Substitutions in a minibinder against a Methanosarcina mobile element protein

The starting design is a 91-residue minibinder whose two helices lie along an extended, mostly helical stretch of its target, a mobile element protein from Methanosarcina.

Target sequence: MGGSGLRSKNQALYKQMFTKNKQIGQLNEVTQKQAVHIQSLIQENSKLNMKLFPEITEKLCWKLFFNF

Starting design: LKISKKDRKKVKKQIKKLKKIVKKFRKQIKKAEKTKKELEKLPADASDDALEDIIKKLIKINKELNKIEKELRINLANNIALYAAILAASA

Structure prediction before any mutation:
Amino acid sequence: MGGSGLRSKNQALYKQMFTKNKQIGQLNEVTQKQAVHIQSLIQENSKLNMKLFPEITEKLCWKLFFNF
Amino acid sequence: LKISKKDRKKVKKQIKKLKKIVKKFRKQIKKAEKTKKELEKLPADASDDALEDIIKKLIKINKELNKIEKELRINLANNIALYAAILAASA
Repeated sequence: MGGSGLRSKNQALYKQMFTKNKQIGQLNEVTQKQAVHIQSLIQENSKLNMKLFPEITEKLCWKLFFNF
Repeated sequence: LKISKKDRKKVKKQIKKLKKIVKKFRKQIKKAEKTKKELEKLPADASDDALEDIIKKLIKINKELNKIEKELRINLANNIALYAAILAASA
């Protein structure tokens, strides 16, 4: 009697834990894809700044270079 | 090639904005790495509250990354517009 109620509670907790771990995996994947996309946009912005405004970008890029 | 003092200030402002955006991005990446390490340290029987804390942190990071992407797209558009304006003034 008491054992069956405890088993049902444990099964529900296990299913909830499995669902949240799956959600965490999906969120990590989205975060990684977004980060790669943002890195690409940063590189594109940096290349255009260097191409369009090379003298100003070189002066400011020296400091960016050190902080990376 | 011929950039007025006024336009040089605008260009410097856009490059400094990009630097700030990059710093915001790096901060979020560090938070994501820390959150991943916290997840890896959790025991196999981690509490529901511990897993929910990880989920909330990841959602917040993704939300901030979306804002950072929007800032980058605005910065790119402004750089292109500024260059076009400088070229028109040089003609």

The binder's second helix follows the target from Gln16 to Phe53, setting leucines and isoleucines against target Ile24, Leu27, Ile38, Leu41 and Ile42. The first helix runs the opposite way, with its early turns beside target Ile56, Leu60 and Leu64. All complexes described here are computed models, so every outcome is a prediction and not a measurement. Each step modifies the current lead, the best design up to that point.

1. The substitutions L72I and I86L are made together. Binder Leu72 rests against target Ile38, Leu41 and Ile42, and binder Ile86 against target Phe53. The predicted effect is neutral, and the starting design remains the current lead. Ile72 loses Ile38 but keeps its other partners, while Leu86 still meets Phe53. Exchanging these isomers probably preserves most of the nonpolar contact.

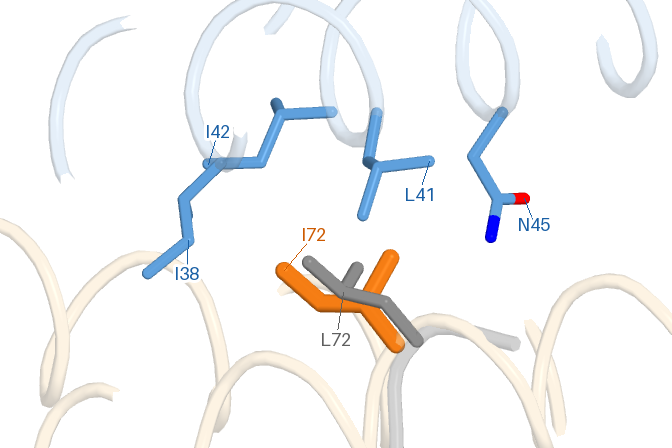
L72I beside target Ile38, Leu41, Ile42 and Asn45, with the old side chain gray, the new one orange and target residues blue. Throughout, dashed lines are the polar contacts of just the one model drawn; the description keeps to bonds found in a majority of the models.

2. D48L replaces an aspartate early in the binder's second helix that hydrogen-bonds to target Gln16 and forms a salt bridge with target Lys20. The predicted effect is positive, and this design becomes the current lead. Leu48 gives up both polar bonds but stays against those residues and also reaches target Leu13 and Met17. Covering this nonpolar patch is plausibly worth more than polar bonds that must compete with water. Distant contacts also shift, including loss of the hydrogen bond from binder Asn79 to target Asn49.

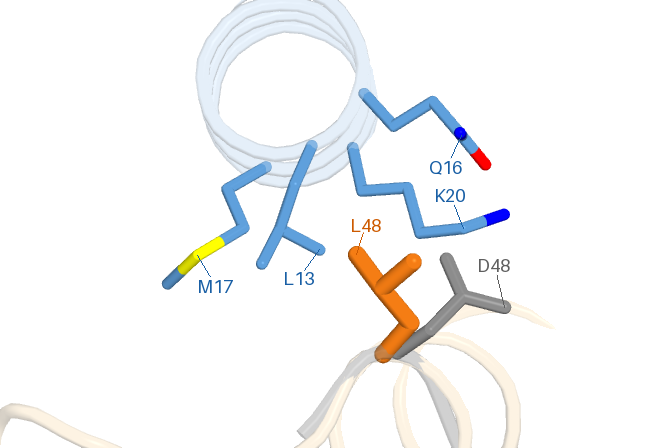
D48L with target Leu13, Gln16, Met17 and Lys20.

3. E52D shortens binder Glu52, which forms a salt bridge with target Lys20. The prediction is essentially unchanged, so glutamate stays. Asp52 keeps the bridge and lies against the lysine, suggesting that either acid can reach this charge.

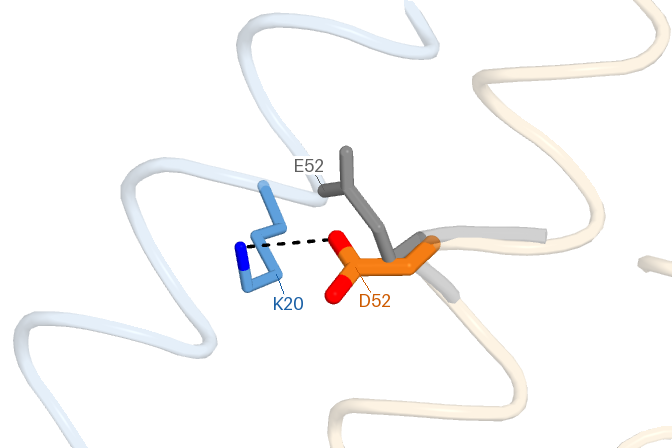
E52D next to target Lys20.

4. This step combines L39H, at a first-helix leucine touching target Ile24, with L72F, at the leucine against target Ile38, Leu41 and Ile42. The pair has a neutral predicted effect and is set aside. His39 keeps Ile24 and hydrogen-bonds to target Asn21, while Phe72 trades Ile38 for target Asn45. Gains and losses may cancel, or both may be small.

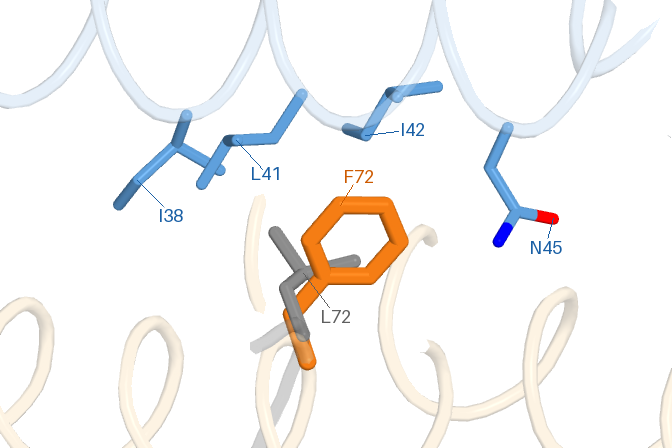
L72F among target Ile38, Leu41, Ile42 and Asn45.

5. L65I and N75T both alter the second helix, where Leu65 contacts target Gln34 and Ile38, and Asn75 only grazes target Asn45. Here the predicted effect is negative, and neither is kept. The new residues have the same partners as the old, so local contacts do not explain the result, although the binder's N-terminal region loses contacts with target Phe53, Ile56 and Leu60. Isoleucine and threonine branch at the beta carbon, which may suit this part of the helix poorly, but neither substitution is tested alone.

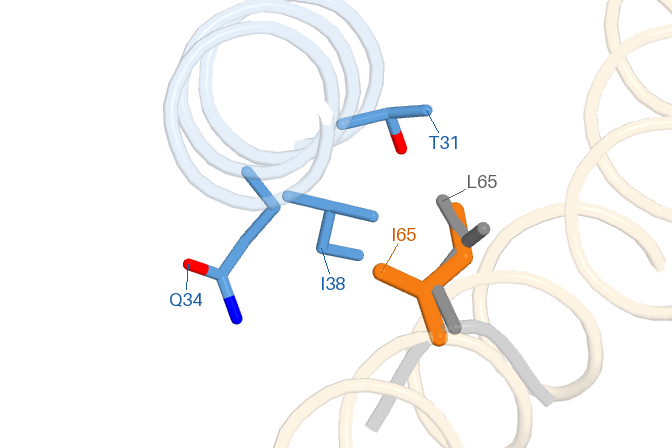
L65I facing target Thr31, Gln34 and Ile38.

6. Y83F removes the hydroxyl from binder Tyr83, which hydrogen-bonds to target Asn49 and lies against target Leu48, Leu52 and Phe53. With no clear predicted effect, the current lead keeps tyrosine. Phe83 holds only Leu52 and Phe53, but binder Asn79 takes up a hydrogen bond to Asn49, which may compensate.

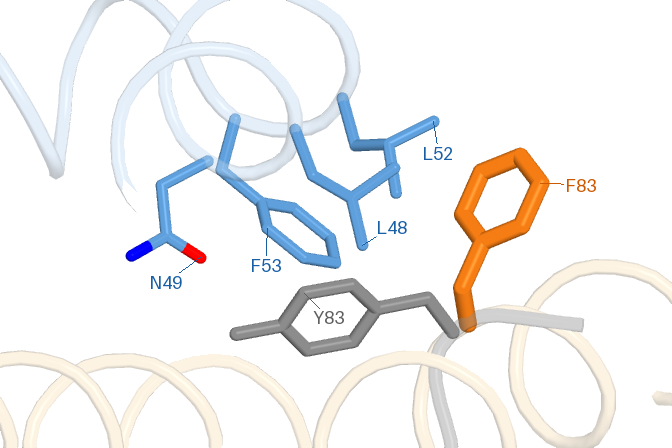
Y83F with target Leu48, Asn49, Leu52 and Phe53.

7. K19I and L39Y both alter the first helix, where Lys19 hydrogen-bonds to the backbone of target Leu60, and Leu39 touches target Ile24. Their joint predicted effect is positive, and both join D48L in the current lead. Ile19 nestles against target Leu60, Cys61 and Leu64, a nonpolar surface that probably suits it better than a charged side chain. Tyr39 retains Ile24 and adds a hydrogen bond to target Asn21. His39 makes a similar bond in step 4 without a net gain, but neither step isolates position 39, so the credit belongs to the pair.

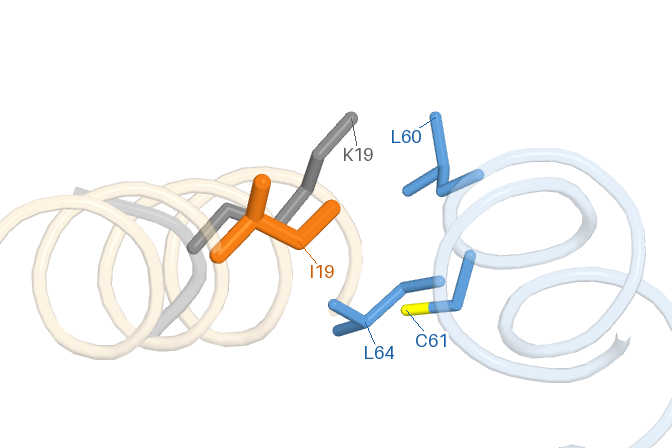
K19I beside target Leu60, Cys61 and Leu64.

8. A46P changes a binder loop alanine that just brushes target Met17, and Y83E replaces the tyrosine that meets target Leu48, Asn49, Leu52 and Phe53. The combination is neutral in the prediction and is not adopted. Pro46 remains peripheral. Glu83 keeps only Leu52 of the old partners but forms a salt bridge with target Lys51, perhaps offsetting the loss of the ring.

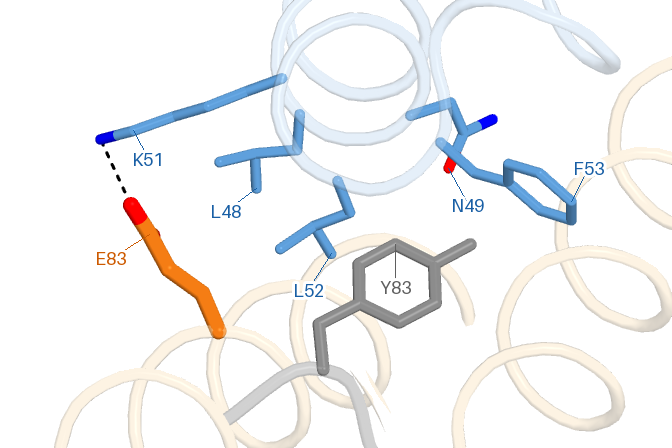
Y83E with target Leu48, Asn49, Lys51, Leu52 and Phe53.

9. K36I, at a first-helix lysine with no lasting target contact, is paired with E52D, at the glutamate bridging to target Lys20. Little changes in the prediction, and the current lead stands. Ile36 reaches target Asn28, and Asp52 again preserves the salt bridge, in agreement with step 3.

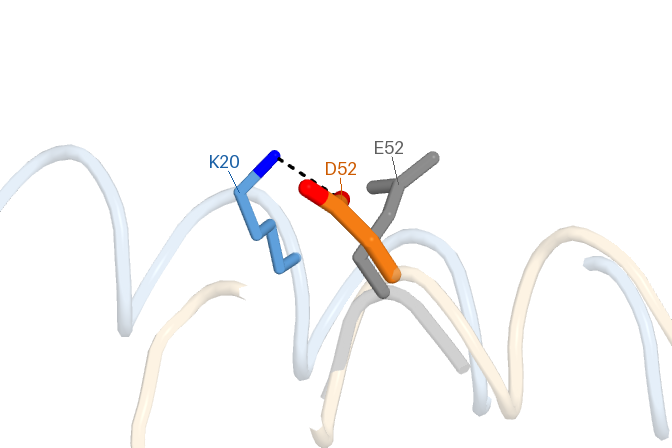
E52D and the neighboring target Lys20.

10. K36I is now made alone, replacing the same unengaged binder lysine. Its predicted effect is neutral, and it is left out. Ile36 again touches target Asn28, but a polar amide probably offers isoleucine little nonpolar surface to bury.

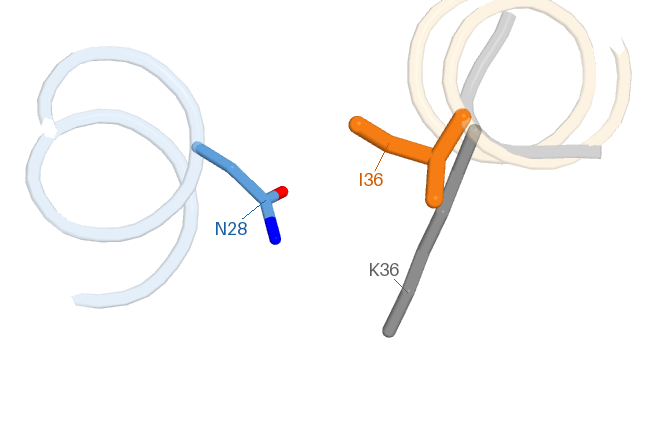
K36I opposite target Asn28.

11. V11G removes the side chain of binder Val11, which sits against target Phe53 and Ile56. The variant is predicted to be level with the current lead, which retains valine. Gly11 scarcely reaches Phe53, and binder Tyr83 loses both that residue and its hydrogen bond to target Asn49. Neighbors may fill in, since binder Lys12 now meets Ile56 and binder Ile15 meets Phe53.

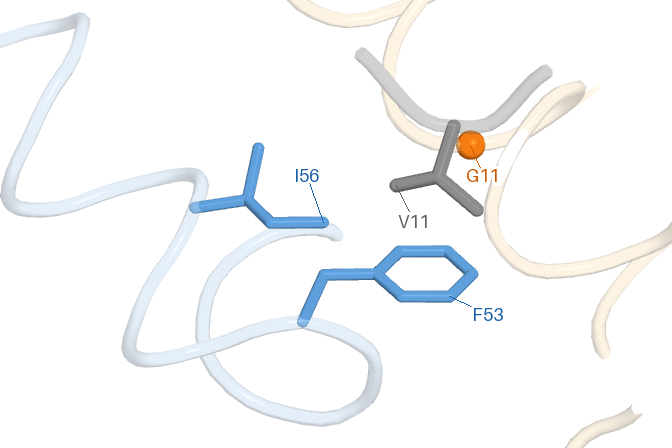
V11G near target Phe53 and Ile56.

12. N66Y puts an aromatic ring in place of binder Asn66, a hydrogen-bond partner of target Gln34. No appreciable effect is predicted, and asparagine stays. Tyr66 only skims Gln34, so the bond appears dispensable, possibly because binder Glu69 also bonds to that glutamine.

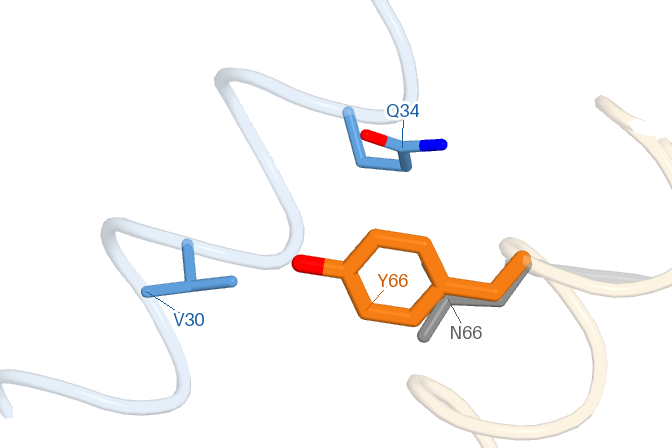
N66Y alongside target Val30 and Gln34.

13. K12E reverses the charge of a binder lysine lying against target Leu60. It comes with E69N, at a glutamate that hydrogen-bonds to target Gln34 and His37 and touches target Ile38 and Leu41. Together they have a neutral predicted effect and are not carried forward. Glu12 still meets Leu60, presumably through its methylene groups, whereas the shorter Asn69 loses its hydrogen bonds and nearly leaves the interface. The contacts do not explain why this costs so little.

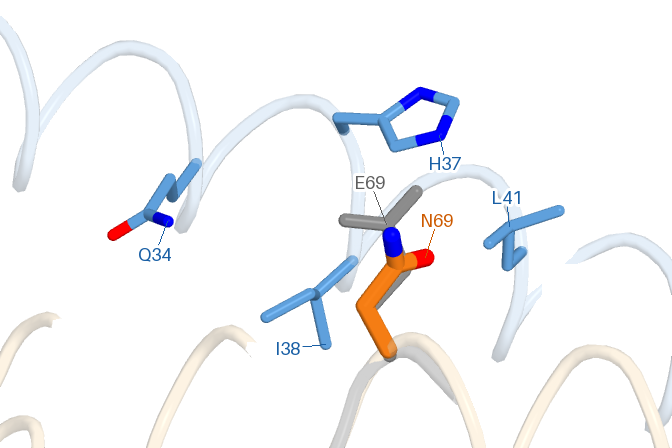
E69N with target Gln34, His37, Ile38 and Leu41.

14. L51F enlarges binder Leu51, which contacts target Lys20, Asn21 and Ile24. The prediction hardly moves, and leucine is retained. Phe51 gains target Met17 and releases Ile24, apparently an even exchange of nonpolar partners.

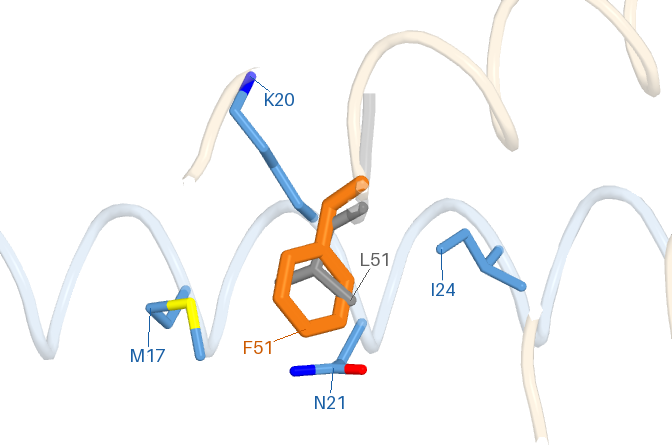
L51F among target Met17, Lys20, Asn21 and Ile24.

15. K41A trims a lysine late in the binder's first helix that makes no persistent contact with the target. The predicted effect is neutral, leaving the current lead unchanged. Ala41 is likewise out of contact, the likely reason that the substitution matters little.

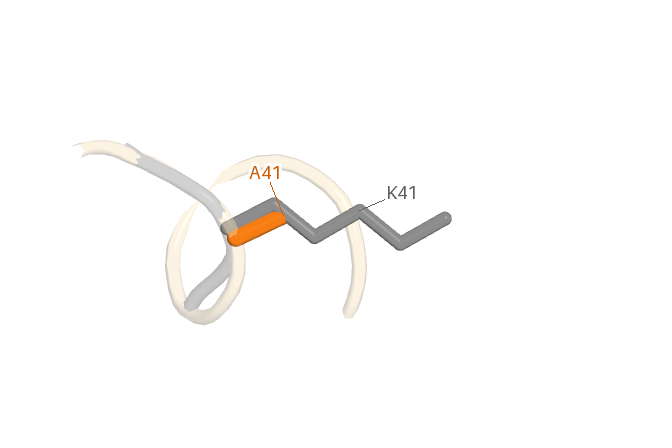
K41A, with no target residue near enough to be drawn.

16. V22I adds a carbon to binder Val22, which touches target Ile42 and Leu64. Neither gain nor loss is evident in the prediction, so valine remains. Ile22 has the same partners, suggesting room for the extra bulk but little more surface to cover.

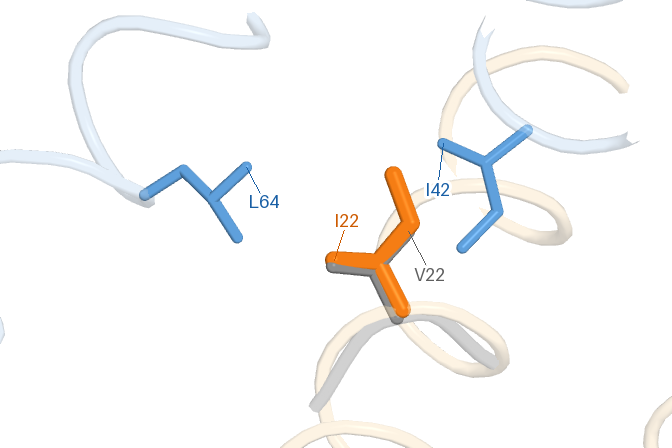
V22I with target Ile42 and Leu64.

17. A46P is made alone, at the loop alanine in glancing contact with target Met17. It proves neutral in the prediction and is not adopted. Pro46 is just as marginal, although binder Leu51 now reaches Met17. The loop seems to accept the restricted backbone of proline without benefiting from it.

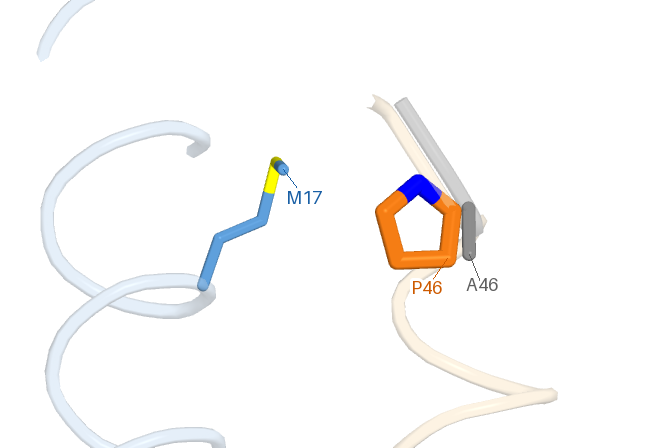
A46P near target Met17.

18. I54V shortens binder Ile54, which leans on target Ile24. The predicted effect is negligible, and isoleucine is kept. Val54 maintains the contact, and binder Ile55 and Leu58 probably help keep Ile24 covered.

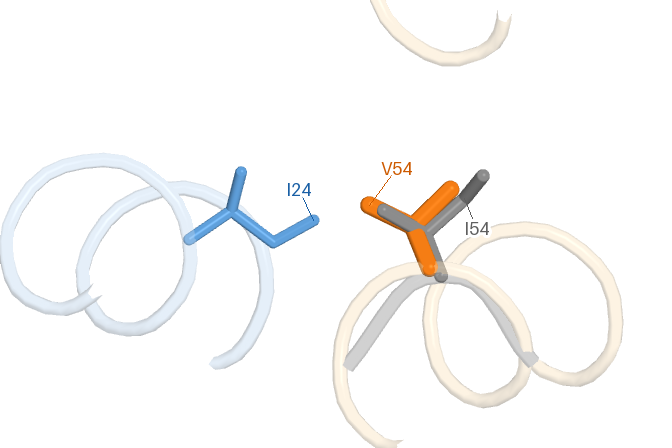
I54V beside target Ile24.

The best design overall is the lead from step 7, carrying K19I, L39Y and D48L. It is predicted to bind better than the starting design, and its interface is modeled with confidence.

Final design: LKISKKDRKKVKKQIKKLIKIVKKFRKQIKKAEKTKKEYEKLPADASLDALEDIIKKLIKINKELNKIEKELRINLANNIALYAAILAASA

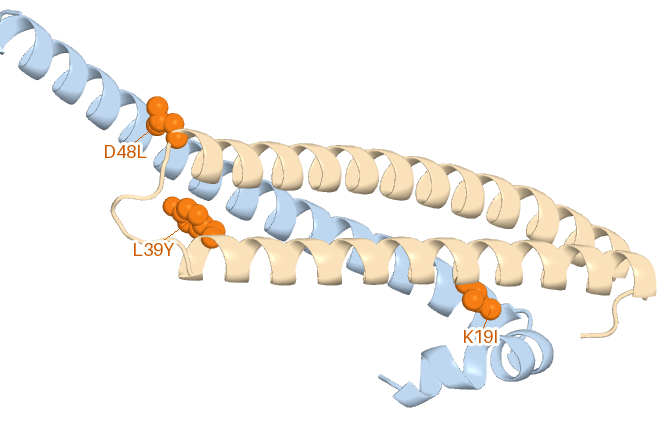
The final complex, with the target pale blue, the binder pale orange and the side chains that differ from the start as orange spheres.

For this target, the predictions favor a long nonpolar stripe on a helical binder, with coverage near both ends. The clearest preference is for leucine over aspartate at binder position 48, facing target Leu13 and Met17. Also favored, as a pair, are isoleucine at position 19, against target Leu60, Cys61 and Leu64, and tyrosine at position 39, against target Asn21 and Ile24.

The rest of the modeled interface relies largely on hydrophobic side chains, many never varied here. Binder positions 51, 54, 55, 58 and 59 cover target Ile24 and Leu27; positions 22, 25, 65, 68 and 72 cover target Ile38, Leu41 and Ile42; and positions 3, 11, 15 and 83 cover the region around target Phe53 and Ile56. Either acid at binder position 52 pairs with target Lys20, while the hydrogen bonds from positions 66, 69 and 83 each appear dispensable.

The predictions disfavor introducing beta-branched residues at binder positions 65 and 75 together. They show little return from resizing side chains that already make nonpolar contact or from changing the periphery, and instead favor reaching nonpolar target surface that is still uncovered.